# Fitting a minibinder to an FeS cluster biogenesis protein

The site on this target, an FeS cluster biogenesis domain-containing protein from a Cloacimonadota bacterium, mixes exposed aromatic rings with the polar backbone of its strands. A binder has to cover greasy surface without stranding hydrogen-bonding groups away from water.

Target sequence: MKNQTDDKLVISEAAYQYLSGKNNYFAPKARYARIILNGVTCSGAQFSLFYDYAAESDLRMEYKNLTFLAEPELLQRFGGFELGTERFFFGTRILITPFIDDRNCDCDHKCNSHNGK

Starting binder, 69 residues: SDYRALRRLYRKVRRYLRREKGFSRRDLRRFRRALYRMYRRDPEFRYAVDNKVEPGYVLYMFLNKLMQQ

Predicted structure:
Amino acid sequence: MKNQTDDKLVISEAAYQYLSGKNNYFAPKARYARIILNGVTCSGAQFSLFYDYAAESDLRMEYKNLTFLAEPELLQRFGGFELGTERFFFGTRILITPFIDDRNCDCDHKCNSHNGK
Amino acid sequence: SDYRALRRLYRKVRRYLRREKGFSRRDLRRFRRALYRMYRRDPEFRYAVDNKVEPGYVLYMFLNKLMQQ
């Protein structure tokens, strides 16, 4: 079966190795990594992964042996996702970057300057 | 809550801290105590641990919350 999300999910080799590693898998069978929107800040939209059961309405994005879930509305809004990694003191986390970045200019007031600009 | 998800998280990060950061047994005990305390006292952190949020993000959240204390 053709993967309907071949062009909507880009995963770095580091992110793939992290997510496919035995020590990273916490979900019981039939759970997959769901991409969720945490919020929109001045730095742009922020996302995370949440291991969940697939719903009938979910879009499935497959890369090798990994399956990712997203609501259709999320994909329509952001176009797709690039998964990379970021190192920090306690280890590595997944960094999710949307194809279409939905920045919230109101947070820094540069786009809506009322005081002088 | 039965701490099962929290124990799995600790075991994963313990290996990293010991091997890559050189944590002593005392350092690991202090880390575990702080991790478990946050789980008991911080509903946002507890929700992330219990709801299978990606472990790297959970530990990143933990670090950020520690820096805010």

All structures and outcomes are computed rather than measured, with each effect judged by comparing predicted interfaces. Each trial modifies the current lead, initially the starting binder.

## Trial 1: Glu54→Asp

The binder's loop residue Glu54 hydrogen-bonds to target Tyr18, touches Leu49 and Ile94, and pairs its backbone with Leu49. With Asp here, the design ranks far worse and has no reliable placement. The shorter side chain may be unable to reach its partners from this loop arrangement.

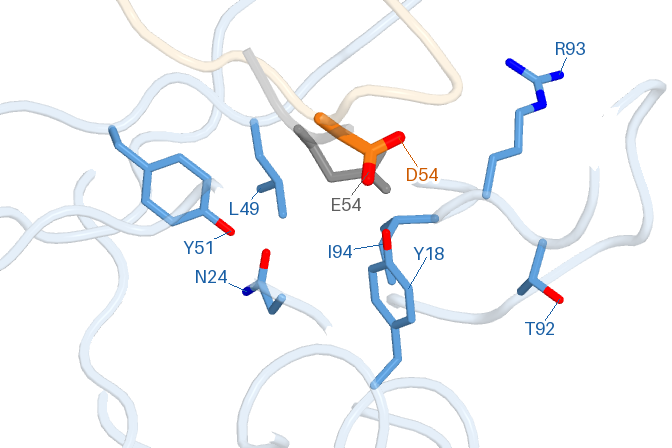
Glu54→Asp near target Tyr18, Leu49 and Ile94, with the old side chain gray, the new one orange and target residues blue. In every panel, a dashed line is a polar contact in that particular model; the text goes by what most predictions agree on, which may be fewer bonds.

## Trial 2: Lys21→Asp

Lys21, in binder helix 1, lies against target Phe89. The replacement is predicted to diminish binding sharply, and docking becomes uncertain. Lysine's long, positively tipped chain suits an aromatic face, which a short carboxylate probably cannot cover.

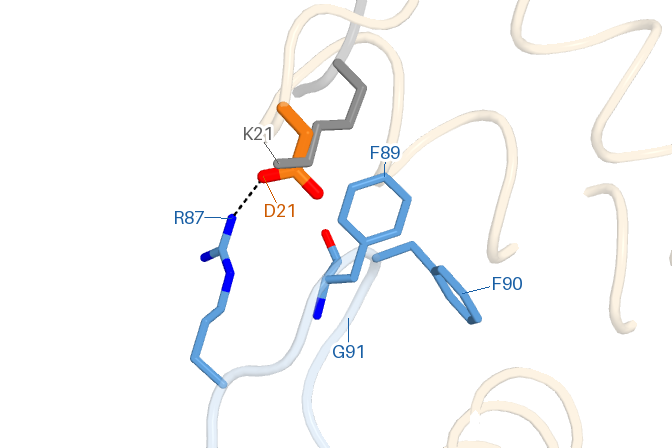
Lys21→Asp beside target Phe89 and Phe90.

## Trial 3: Arg8→Trp and Lys52→Ser

Arg8 in binder helix 1 touches target Phe26, while loop residue Lys52 rests on target Tyr51 and pairs with its backbone. Together the replacements rank far worse. No dependable complex emerges, and neither change can be singled out.

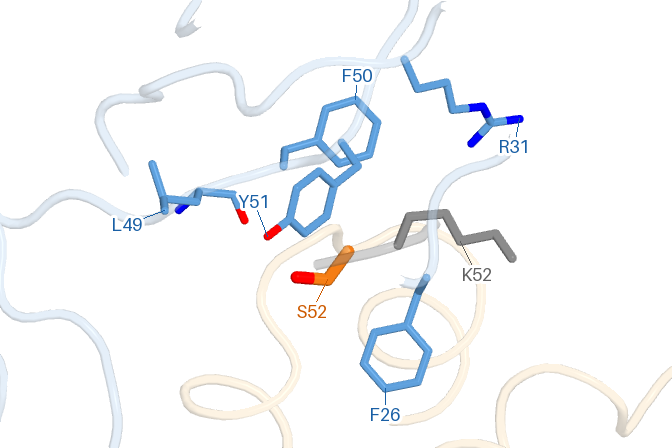
Lys52→Ser near target Phe50 and Tyr51, with the variant laid onto the earlier design's pose.

## Trial 4: Lys52→Ser and Glu54→Asp

In the binder's loop, Lys52 contacts target Tyr51, and Glu54 contacts Tyr18, Leu49 and Ile94. The modelled interaction gets stronger, and this pair becomes the current lead.

The binder shifts. Ser52 only grazes target Leu49, Phe50 and Tyr51. Asp54 keeps the Tyr18 hydrogen bond, touches Arg93 and bonds to the Ile94 backbone. Since Asp54 alone ranks far worse, the changes appear coupled: serine may let the loop settle where the shorter acid finds partners.

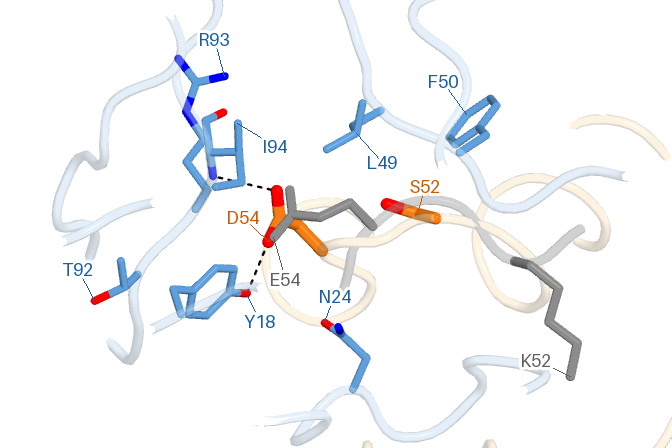
Lys52→Ser and Glu54→Asp among target Tyr18, Leu49, Arg93 and Ile94.

## Trial 5: Val13→Ala and Ala48→Pro

Val13 in binder helix 1 meets target Phe90, and Ala48 in helix 3 meets Phe50. This variant ranks far worse, with no trustworthy pose. Alanine offers less hydrophobic surface and proline can disrupt a helix, so either could be responsible.

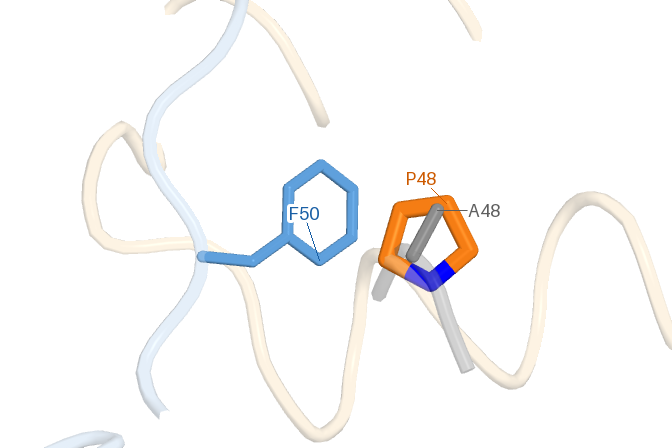
Ala48→Pro next to target Phe50.

## Trial 6: Leu6→Arg

Leu6, in binder helix 1, has no lasting contact with the target. The replacement ranks worse. Arg6 makes none either, but the binder moves, and its Val13 and Tyr16 lose contacts with target Phe90 and Phe89, respectively. The effect is presumably indirect.

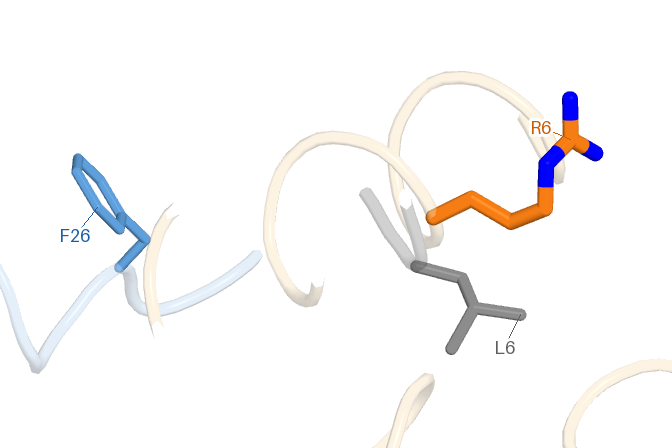
Leu6→Arg, shown with target Phe26.

## Trial 7: Arg8→Trp

In the current lead, binder Arg8 no longer touches the target consistently. Tryptophan is predicted to boost binding and is carried forward with Ser52 and Asp54.

Trp8 lies against target Asn23 and Tyr25, plausibly because its broad ring suits that loop surface. The pose shifts, trading binder Tyr16's hold on target Phe89 for Gly91 and returning binder Phe23 and Phe31 to target Phe89 and Phe90. Trial 3 differs only in having Glu54, so Trp8 and Ser52 seem to depend on Asp54 here.

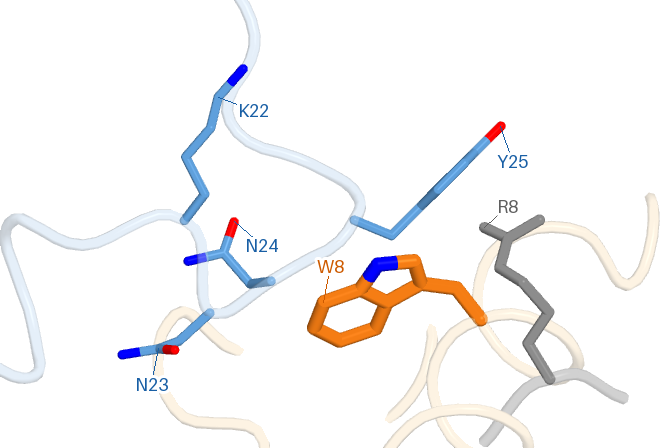
Arg8→Trp beside target Asn23 and Tyr25.

## Trial 8: Ser52→Tyr

Binder Ser52 now hydrogen-bonds to the backbone of target Leu49 and touches Phe50. Tyrosine ranks far worse, leaving the binder's position unresolved. Its hydroxyl sits at the end of a bulky ring, probably too far out to take over serine's bond.

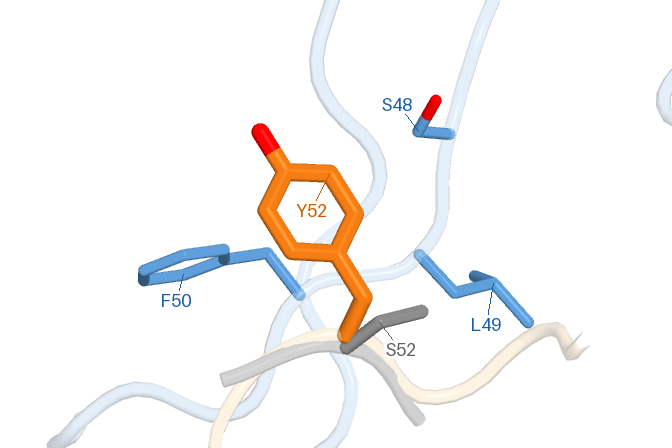
Ser52→Tyr near target Ser48, Leu49 and Phe50.

## Trial 9: Ala48→Arg

Ala48 in binder helix 3 sits against target Phe50. With arginine, the modelled interaction gets much weaker. Arg48 still touches Phe50, but the binder shifts, and its Phe23 and Phe31 leave target Phe89 and Phe90. The longer side chain may push the binder off its seat.

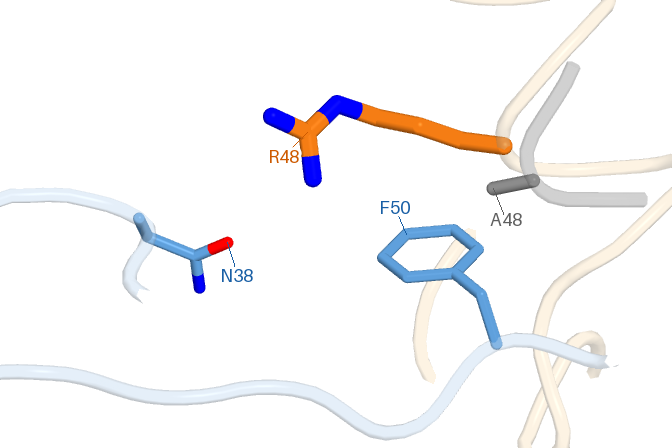
Ala48→Arg with target Asn38 and Phe50.

## Trial 10: Tyr16→Phe and Leu59→Thr

Tyr16 in binder helix 1 contacts target Phe90 and Gly91, while Leu59 in helix 4 spans Phe88 and Phe90. The combination ranks far worse. Phe16 touches Phe89 and Phe90, Thr59 reaches only Phe90, and binder Phe62 loses that ring. Thinner hydrophobic cover is a plausible cause, though this trial cannot separate the replacements.

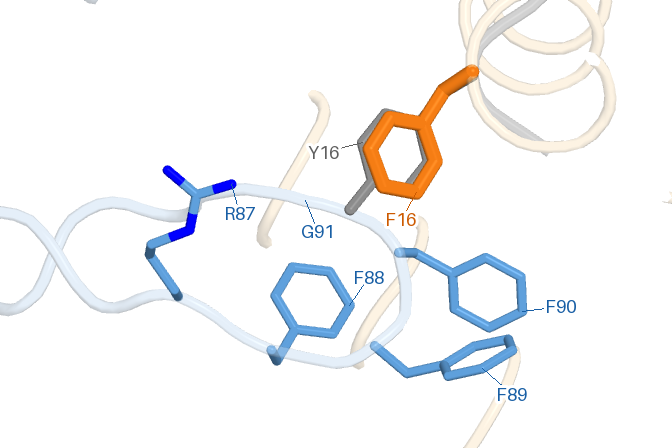
Tyr16→Phe by target Phe89, Phe90 and Gly91.

## Trial 11: Val53→Glu and Leu63→Glu

The binder's loop residue Val53 nestles among target Ala33, Leu49, Phe50 and Tyr51, pairing its backbone with Leu49. Leu63 in helix 4 touches target Phe90. Predicted binding falls steeply, and no convincing arrangement is found. Both replacements put charge against nonpolar surface, and either might be costly.

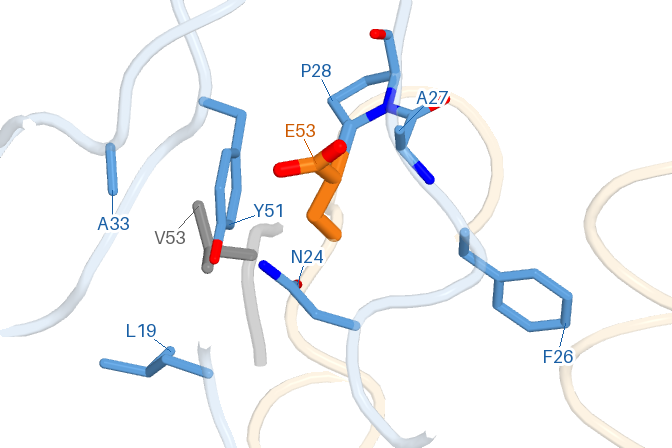
Val53→Glu near target Leu19, Ala33 and Tyr51.

## Trial 12: Lys21→Gln and Pro55→Asn

Binder Lys21 rests on target Phe89, and Pro55, at the start of helix 4, brushes Tyr18, Asn23 and Asn24. The result ranks far worse. Gln21 hardly reaches Phe89. Asn55 hydrogen-bonds to target Tyr18 and Lys22, while binder Asp54 loses its packing against Tyr18. The added bonds may not repay the lost packing or proline's rigidity.

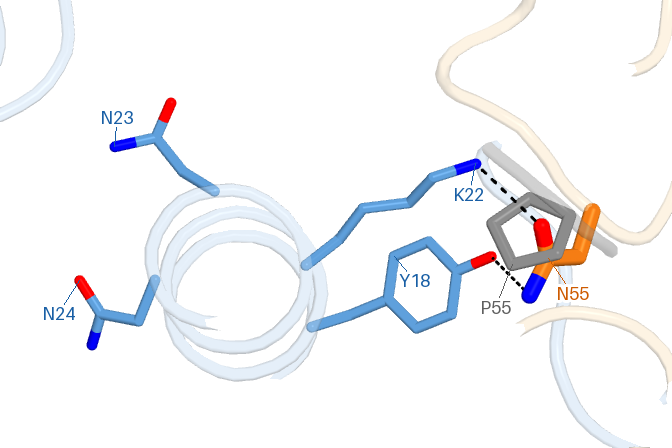
Pro55→Asn among target Tyr18, Lys22, Asn23 and Asn24.

## Trial 13: Leu17→Glu and Val53→Ile

Leu17 in binder helix 1 touches target Phe90, and loop residue Val53 contacts Ala33 and Leu49 through Tyr51. These replacements are predicted to diminish binding greatly.

Glu17 makes no lasting contact. Ile53 keeps the backbone pairing but exchanges target Ala33 and Phe50 for Leu19, and binder Ser52 loses its bond to Leu49. Charge near Phe90, crowding in the loop, or both could account for the drop.

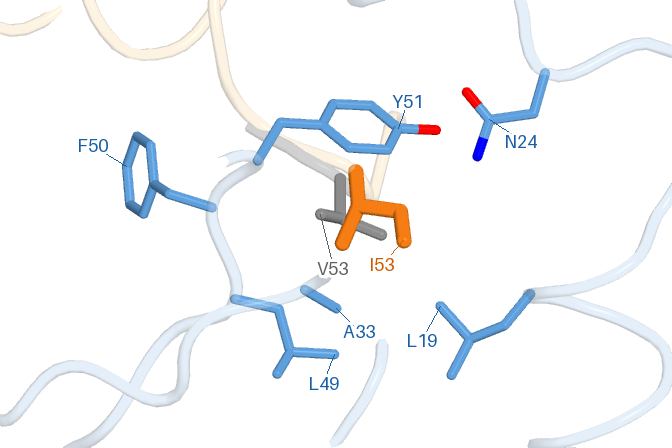
Val53→Ile amid target Leu19, Ala33, Leu49 and Tyr51.

## Trial 14: Ser52→Gly

Binder Ser52 bonds to the target's Leu49 backbone and lies against Phe50. Glycine ranks far worse, and the docking is doubtful. It removes the hydroxyl and likely loosens the loop. Taken with the tyrosine result, this suggests that the current lead needs a short polar side chain here.

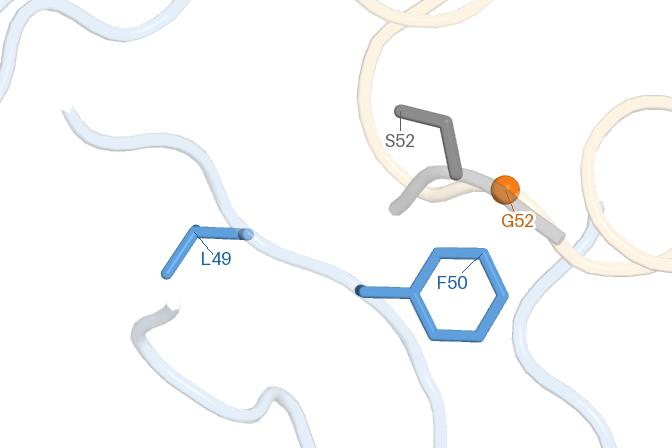
Ser52→Gly beside target Leu49 and Phe50.

## Trial 15: Tyr57→Val

Tyr57 in binder helix 4 covers target Ser48 and Phe50. The modelled interaction becomes much weaker, with no credible pose. Valine probably lacks the reach to cover this strand and is also less suited to a helix.

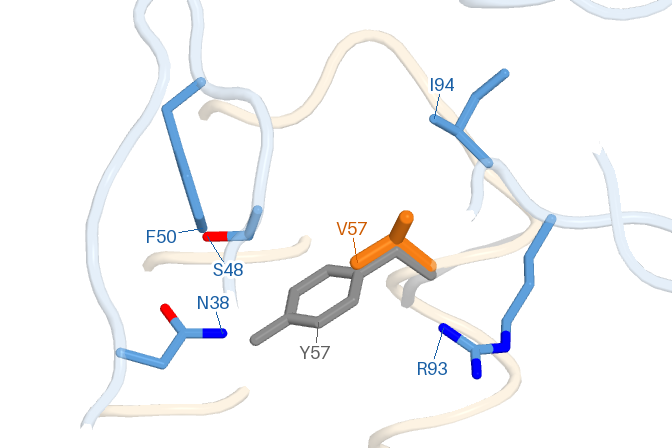
Tyr57→Val near target Ser48 and Phe50, with the variant laid onto the earlier design's pose.

## Trial 16: Tyr16→Phe

Binder Tyr16 lies against target Phe90 and Gly91. With phenylalanine the design ranks about the same, and the current lead stays. Phe16 keeps both contacts, so the hydroxyl appears dispensable. This points to Leu59→Thr, alone or in combination, as the liability in trial 10.

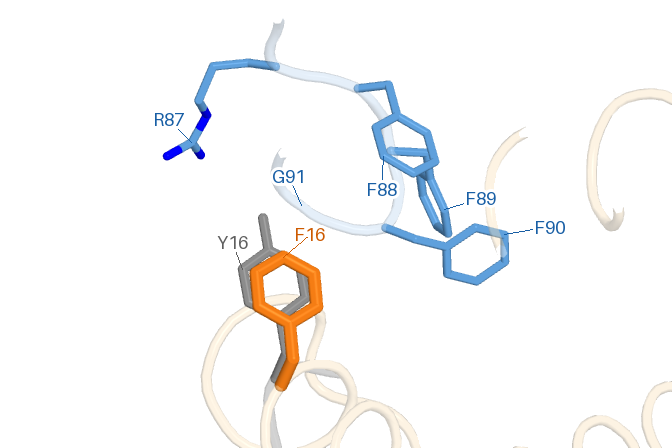
Tyr16→Phe against target Phe90 and Gly91.

## The final design

The best design overall comes from trial 7 and carries Arg8→Trp, Lys52→Ser and Glu54→Asp. It ranks far better than the start, and its interface is predicted with confidence.

Final sequence: SDYRALRWLYRKVRRYLRREKGFSRRDLRRFRRALYRMYRRDPEFRYAVDNSVDPGYVLYMFLNKLMQQ

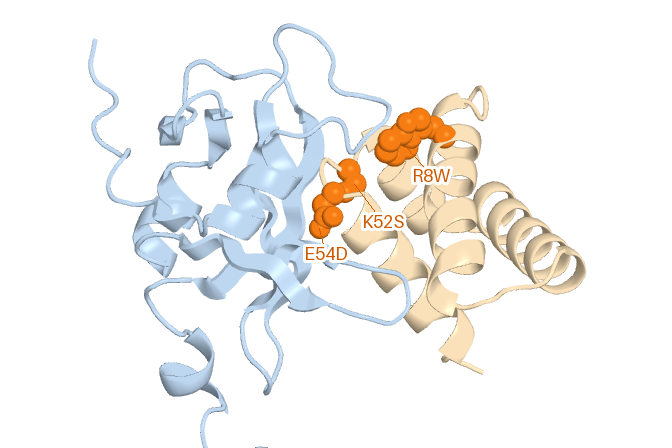
The whole final complex, with the target pale blue, the binder pale orange and side chains that differ from the start as orange spheres.

## What this target wants

The predictions favor hydrophobic cover for the target's Phe88, Phe89 and Phe90. Binder Val13, Leu17, Phe31, Leu59, Phe62 and Leu63 gather around Phe90, joined by either Tyr or Phe at position 16, while Lys21 and Phe23 meet Phe89. Several of these are tested only in pairs or not at all, so their individual importance is uncertain.

Along the target's strand from Ser48 to Tyr51, the models prefer a small residue at binder position 48, a large aromatic at 57, and Val53 paired with the Leu49 backbone. Short polar Ser52 and Asp54 are favored together, with the acid bonding to target Tyr18 and Ile94. With that loop in place, Trp8 adds contact with target Asn23 and Tyr25.

The predictions argue against acids facing the aromatic rings, smaller side chains at the hydrophobic contacts, bulk at position 48, and tyrosine or glycine at 52. They also warn against judging a replacement apart from its neighbors, since the same change can rank worse in one setting and better in another.